A helical minibinder against a Nostoc lectin domain protein

The surface covered by the binder lay on a bulb-type lectin domain-containing protein from an unclassified Nostoc. It ran from the largely hydrophobic helices and loops near the target's N-terminus to a patch of aromatic side chains on its strands. The binder had 86 residues in three helices. All structures and binding effects described here were computed, not measured, and may be mistaken.

Target sequence: MKLSKLSKILGLTTAFAISSQATLLIQQNKALADIDISILTSLKSVLYTGEYLFAATNQYLISPNGVYKAIQQSDGNFVLYAGSTPLWASNVLDTSVYYTLMQTDCNLVSYNYSGNAVWASNTGGLGSNCRLEVQDDGNLVIYRGDNVPVWSTNTNR

Starting binder sequence: SAAELIKEILTYMKRVVEKLEELVIQRAKSLSKEELDDLIEAAPETFEELEQIVGKSDSEKAKRLAKKYKDLANDAVARLKEIAAQ

Predicted complex (target, then binder):
Amino acid sequence: MKLSKLSKILGLTTAFAISSQATLLIQQNKALADIDISILTSLKSVLYTGEYLFAATNQYLISPNGVYKAIQQSDGNFVLYAGSTPLWASNVLDTSVYYTLMQTDCNLVSYNYSGNAVWASNTGGLGSNCRLEVQDDGNLVIYRGDNVPVWSTNTNR
Amino acid sequence: SAAELIKEILTYMKRVVEKLEELVIQRAKSLSKEELDDLIEAAPETFEELEQIVGKSDSEKAKRLAKKYKDLANDAVARLKEIAAQ
Repeated sequence: MKLSKLSKILGLTTAFAISSQATLLIQQNKALADIDISILTSLKSVLYTGEYLFAATNQYLISPNGVYKAIQQSDGNFVLYAGSTPLWASNVLDTSVYYTLMQTDCNLVSYNYSGNAVWASNTGGLGSNCRLEVQDDGNLVIYRGDNVPVWSTNTNR
Repeated sequence: SAAELIKEILTYMKRVVEKLEELVIQRAKSLSKEELDDLIEAAPETFEELEQIVGKSDSEKAKRLAKKYKDLANDAVARLKEIAAQ
């Protein structure tokens, strides 16, 4: 089965199997208009060195209290929200943005599909083992591995 | 339940898309040639099958999302094919 091969190569596991039984279950329960797909959400509050937020899937970080989200949007804008209210934005409106990366040099950088930087925190060289955190106080902060802050949105409430 | 199965399928599709995107950036350096070729073959076939399963529901949200993930996976596979040709 191609699903099993794909999962093995990518190091993923599944909680389901492709089968005629799965197809019949879905077919027989057609009143699914109210599916709450919000549970496809991230529970990560931290982006570590070497990790990405992909624009195509609107990847985001969420504060532990669930209130604040830092979203790499597919329109290219990297935005911190409280609920539906924007608190801060990179203001990049370039649908060619591919990802935002927490780099090994401690710079947080949005790249397009051509490999060009289109936004940066401009924190390159300020630390090592850096991470981006969205906090329960509404601040979005880059910390060094030794927990010294080097950048923030200054949106703490 | 059927809703839970659809959510598991969509979660899996999303995770695979994100893994494919990582591989494109890294130029598939973590994979052998054989693994990359197998991935290029398996991903489109798997996504077609998964979209068909989700498509049996009457959830327009789920169907749109499955199509989005399939299109993203196919785009990433196209880039991986270019990498494999190098």

Each variant was built on the parent, the best design up to that point. The first placed glutamine, phenylalanine and methionine at the binder's Asp38, Asp58 and Lys61. The aspartates had rested on the target's Lys5 and Lys30, respectively, while Lys61 grazed its Ile35 and Ile37. The modeled complex suggested much looser binding, and no reliable pose emerged. Removing two acids beside target lysines may have cost electrostatic attraction.

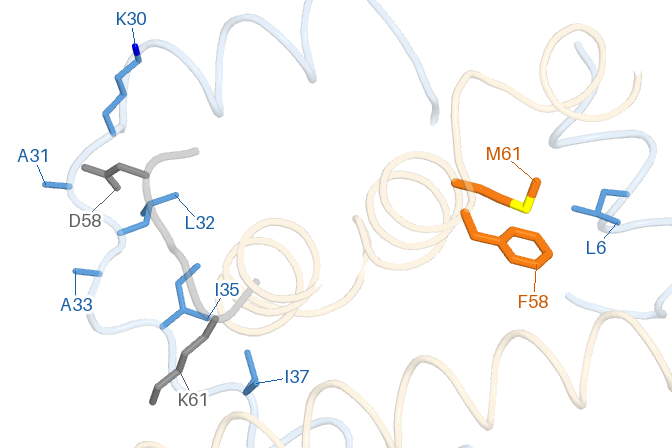
Phe58 and Met61 overlaid on the parent's pose near the target's Lys30, Ile35 and Ile37, with old side chains gray, new ones orange and target residues blue. These views use one predicted model apiece and draw its polar contacts as dashes; the text goes by what most predictions agree on, which may be fewer bonds.

The second variant had glutamate in place of Asp75, a third-helix residue without lasting target contact. In the model, this left the binder better at binding, and it became the parent. Glu75 made no lasting contact either, so the interface did not explain the gain, although glutamate generally suits a helix better than aspartate.

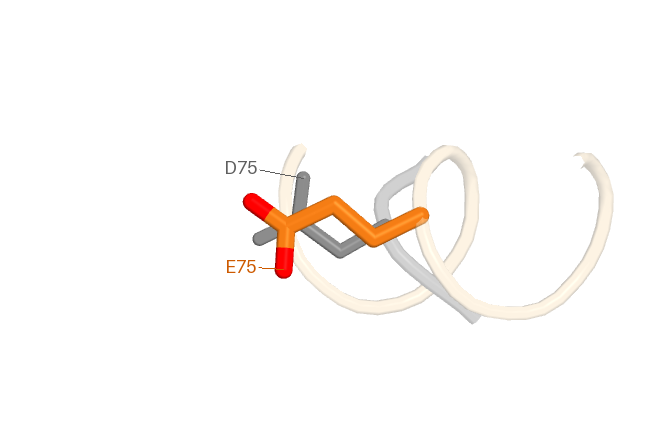
Glutamate in place of Asp75, with no target residue near enough to draw.

Next, tryptophan, tyrosine, valine and threonine replaced the binder's Ala3, Lys7, Ile9 and Lys56. The first three had touched the target's Ile35, Ile39 and Phe16, respectively, and Lys56 its Thr23 and Gln27. Compared with the parent, this binder showed a large predicted loss of affinity. It could not be placed with confidence, and no single substitution could be blamed.

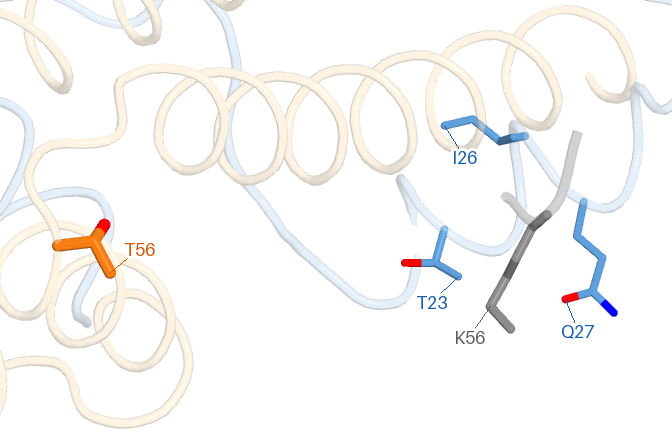
Thr56 overlaid on the parent's pose beside the target's Thr23, Ile26 and Gln27.

Another variant put tyrosine, methionine, serine and glutamate at the binder's Leu10, Thr11, Glu18 and Lys56. Leu10 and, faintly, Thr11 had met the target's Leu40. Glu18 had lain against its Phe54 and hydrogen-bonded to Thr57 and Gln59, and Lys56 had met Thr23 and Gln27. Modeling indicated much weaker binding, with no dependable pose. Serine was probably too short to keep the glutamate's bonds, though the other substitutions may have contributed.

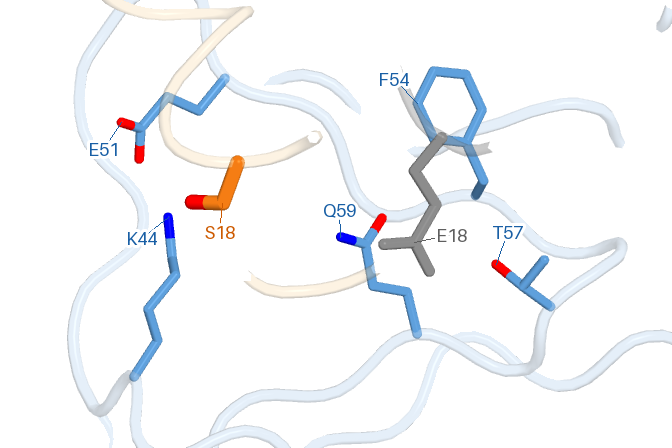
Ser18 overlaid on the parent's pose near the target's Phe54, Thr57 and Gln59.

Methionine was then tried in place of the binder's Glu35, which only brushed the target's Ile9. In the model, it made the binder worse at binding. Methionine brushed Ile9 just as lightly, apparently adding a greasy side chain without burying it. Elsewhere, the binder's Leu39 lost the target's Leu6, while its Leu65 and Arg79 gained contacts.

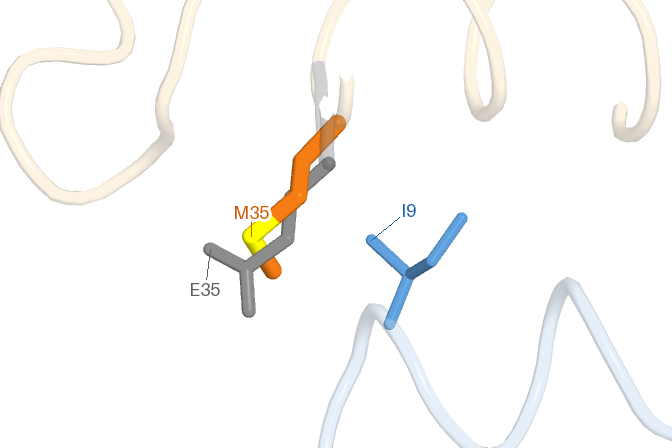
Methionine in place of Glu35 beside the target's Ile9.

Aspartate, arginine, phenylalanine and serine next replaced the binder's Lys7, Lys14, Ala42 and Ile53, which had touched the target's Ile39, Thr57, Lys2 and Ile18, respectively. Predicted affinity fell far below the parent's, and the pose was uncertain. Charge repulsion from the target's Asp36 and lost hydrophobic cover on its Ile18 were plausible but unseparated causes.

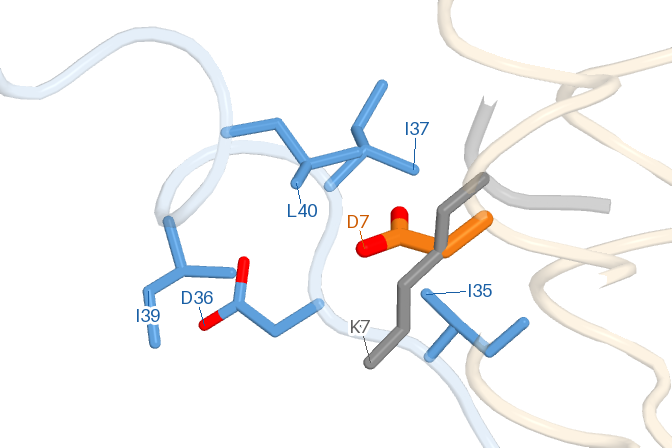
Aspartate in place of Lys7 near the target's Ile35, Asp36 and Ile39.

The seventh variant had alanine in place of the binder's Ile25, which sat against the target's Tyr52, Phe54, Tyr98 and Tyr99. The modeled complex suggested looser binding. Alanine reached only Tyr52 and Tyr99, and although the binder's Val24 picked up Tyr98, its Glu18 slipped off Phe54. With nothing else substituted, the aromatic patch was probably less well covered.

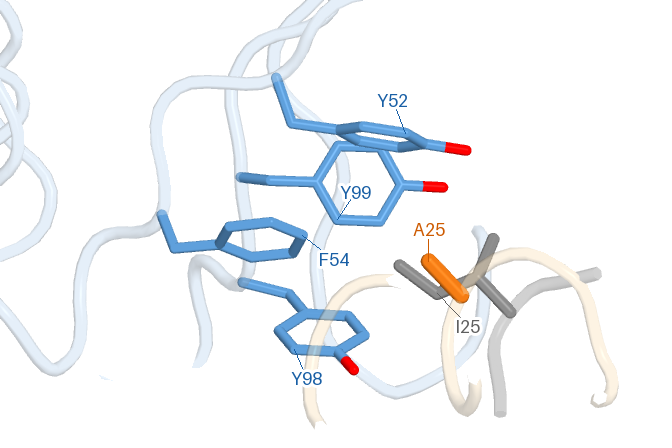
Alanine in place of Ile25 among the target's Tyr52, Phe54, Tyr98 and Tyr99.

Phenylalanine, tyrosine and glutamine then replaced the binder's Ala3, Lys7 and Arg15, neighbors of the target's Ile35, Ile39 and Leu12, respectively. In the model, this binder was far worse at binding and had no trustworthy pose. As in the third variant, aromatic rings at positions 3 and 7 may have crowded the target's isoleucines.

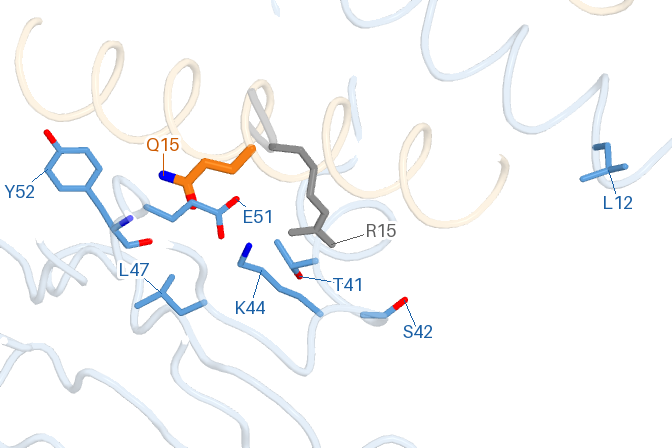
Glutamine in place of Arg15, with target residues including Leu12, Glu51 and Tyr52.

The next variant combined glutamine in place of Arg15, leucine in place of Glu21 and alanine in place of Ile25. Arg15 had touched the target's Leu12, Glu21 had met its Phe54 and hydrogen-bonded to Tyr98, and Ile25 had covered the aromatic patch. This binder showed a predicted gain in affinity and became the parent, with all three substitutions. Gln15 kept Leu12, Leu21 lay on Phe54 and Tyr98 with a backbone hydrogen bond to the latter, and Ala25 reached all three tyrosines. Leucine plausibly suited the rings better than a charged side chain and offset the small alanine, but it was never tested alone.

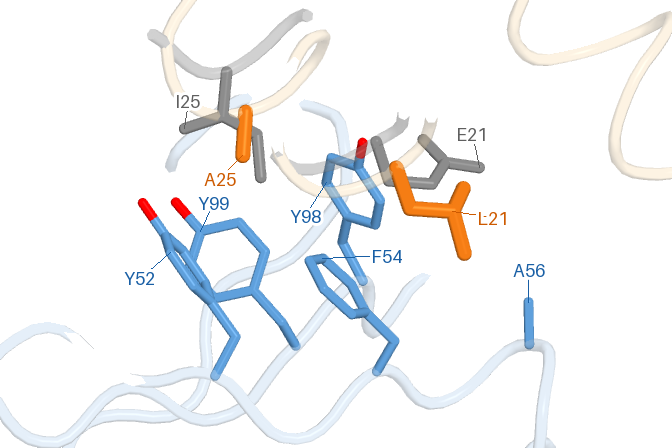
Leu21 and Ala25 against the target's Tyr52, Phe54, Tyr98 and Tyr99.

Arginine was then tried in place of the binder's Glu18, the hydrogen-bonding partner of the target's Thr57 and Gln59. Modeling suggested that this alone loosened binding greatly, leaving no credible pose. Arginine is longer, oppositely charged and a donor of hydrogen bonds, so it probably could not stand in for an accepting carboxylate.

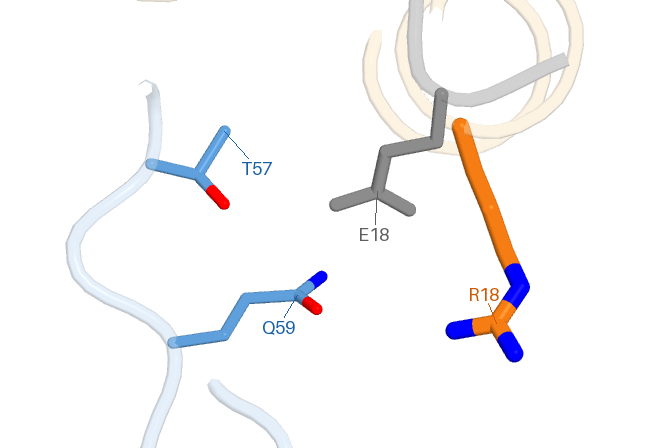
Arginine in place of Glu18 beside the target's Thr57 and Gln59.

Lysine, isoleucine and glutamate next replaced the binder's Leu5, Glu22 and Gln26. Leu5 had nestled against the target's Phe16, Ala22 and Ile26, Glu22 lay on its Tyr52 and Phe54, and Gln26 skimmed Tyr52. In the model, the binder became worse at binding. Ile22 kept both rings and Glu26 gained a hydrogen bond to Tyr52, but Lys5 merely grazed Leu25 and Ile26. Putting a charge at that hydrophobic site was the likeliest cost.

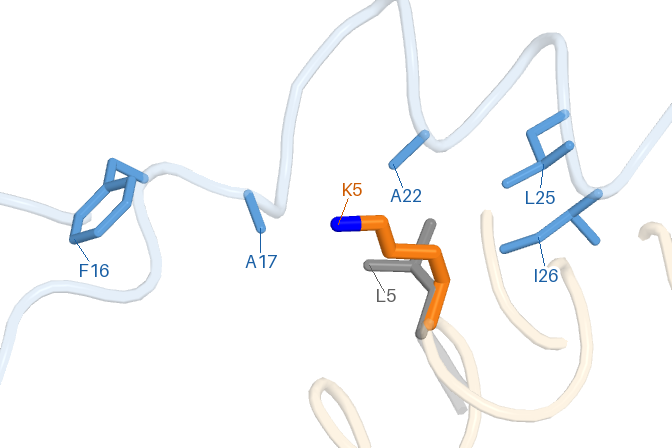
Lysine in place of Leu5 near the target's Phe16, Ala22, Leu25 and Ile26.

Another variant put tyrosine at the binder's Glu18 and Leu21, valine at Glu22 and tryptophan at Ala43. On the target, Glu18 had bonded to Thr57 and Gln59, Leu21 had touched Phe54 and Tyr98, Glu22 had met Tyr52 and Phe54, and Ala43 had met Leu6. Predicted affinity dropped sharply. Three of these positions kept their partners, but Tyr18 left Thr57 and Gln59 for Phe54 and a hydrogen bond to the backbone of Tyr52. This again suggested that the glutamate's bonds mattered, though added bulk may also have hurt.

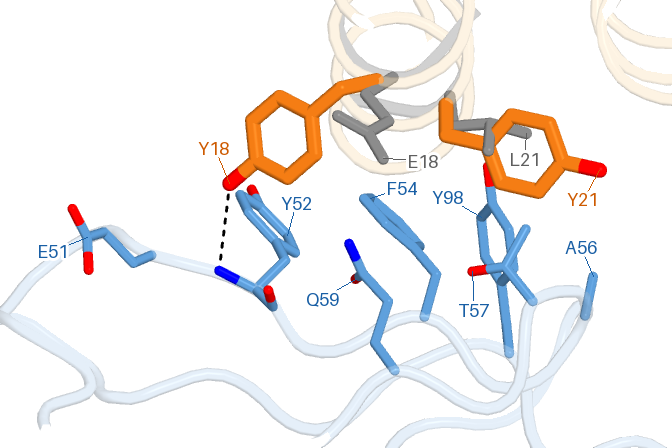
Tyr18 and Tyr21 among the target's Tyr52, Phe54, Thr57, Gln59 and Tyr98.

Valine was then tried in place of the binder's Thr11, which lightly touched the target's Leu40. The modeled complex suggested essentially unchanged binding, and the parent was kept. Valine, with a methyl where threonine has a hydroxyl, sat more fully on Leu40, but this apparently counted for little.

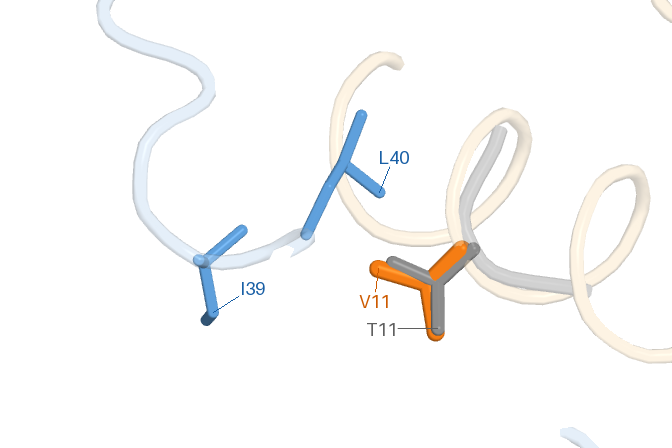
Valine in place of Thr11 beside the target's Ile39 and Leu40.

Alanine, valine, leucine and methionine next replaced the binder's Lys7, Thr11, Ala42 and Phe47. Lys7 had lain along the target's Ile35, Asp36 and Ile39, bonding to the Asp36 backbone. Thr11 had grazed Leu40, Ala42 had touched Lys2, and Phe47 had no persistent partner. In the model, this binder was better at binding, and all four substitutions passed to the new parent. Ala7 gave up most of the lysine's contacts, Val11 met Leu40, and Met47 stayed off the target. Leu42 spread across the target's Lys2, Lys5 and Leu6, and the binder's Asp38 formed a salt bridge with Lys5. Closer packing on this helix may have helped, although other contacts to Leu6 were lost and Leu42 was not tested alone.

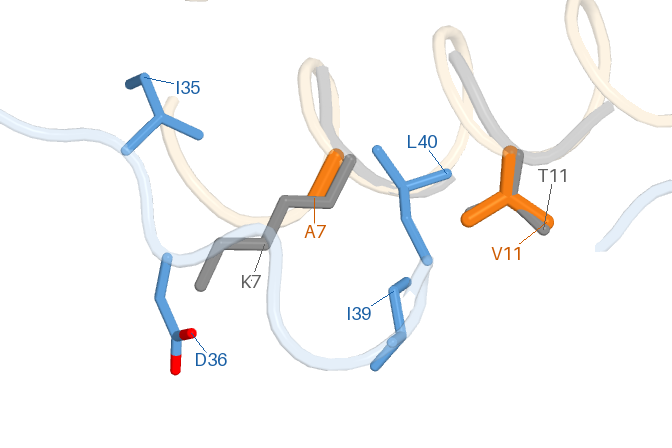
Ala7 and Val11 beside the target's Ile35, Asp36, Ile39 and Leu40.

Glutamate, alanine, threonine and isoleucine then replaced the binder's Ala2, Leu21, Gln26 and Leu80. Ala2 had fitted against the target's Leu25, Ile26 and Asn29, Leu21 against Phe54 and Tyr98, and Gln26 loosely against Tyr52, while Leu80 lacked a regular partner. This binder showed a large predicted loss of affinity and no convincing pose. A charge beside hydrophobic residues, or thinner cover on the aromatic patch, could have been responsible.

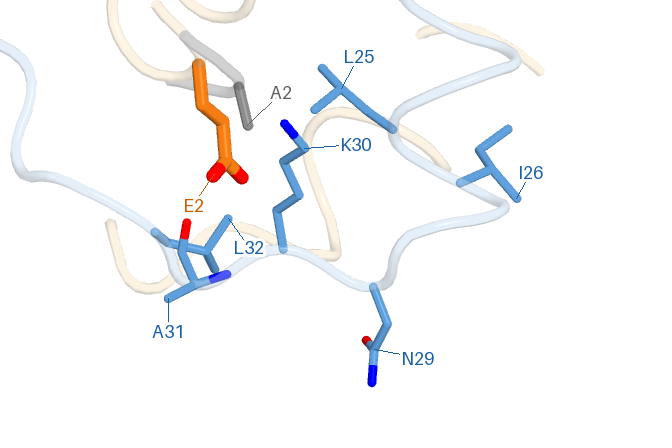
Glutamate in place of Ala2 near the target's Leu25, Ile26 and Asn29.

The best design overall was therefore the fourteenth variant, carrying Ala7, Val11, Gln15, Leu21, Ala25, Leu42, Met47 and Glu75. It was predicted to bind far better than the starting design, through a confidently modeled interface.

Final binder sequence: SAAELIAEILVYMKQVVEKLLELVAQRAKSLSKEELDDLIELAPETMEELEQIVGKSDSEKAKRLAKKYKDLANEAVARLKEIAAQ

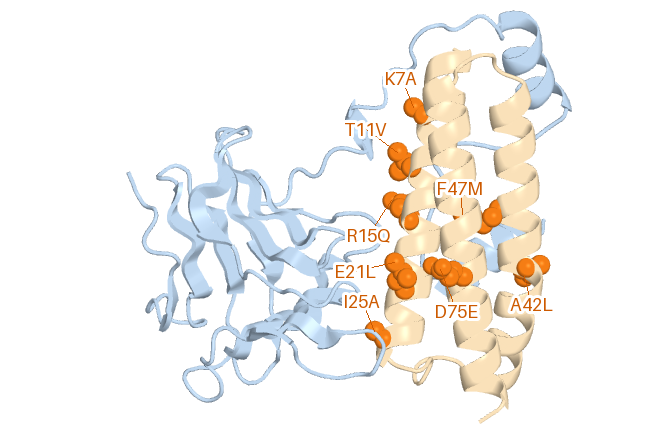
The final complex, with the target pale blue, the binder pale orange and the side chains that differ from the start as orange spheres.

The predictions favored a binder whose first helix spanned both regions of the target. The clearest preference was for glutamate at binder position 18, bonded to the target's Thr57 and Gln59. The target's aromatic patch suited aliphatic cover from the binder, either Ile25 or Leu21 together with Ala25. Toward the target's N-terminus, the models favored hydrophobic binder residues, with Leu5 and Ile9 on Phe16, Leu42 on Leu6, and Leu50 and Ile53 on Ile18. The binder's Tyr12, never varied, added packing and a hydrogen bond to the target's Ser7, and its Asp38 and Glu45 paired with the target's Lys5 and Lys2. The predictions disfavored replacing Glu18, introducing methionine at 35, or shrinking Ile25 on its own. Less certainly, since these came only in combinations, they argued against charges at binder positions 2 and 5 and aromatic rings at 3 and 7.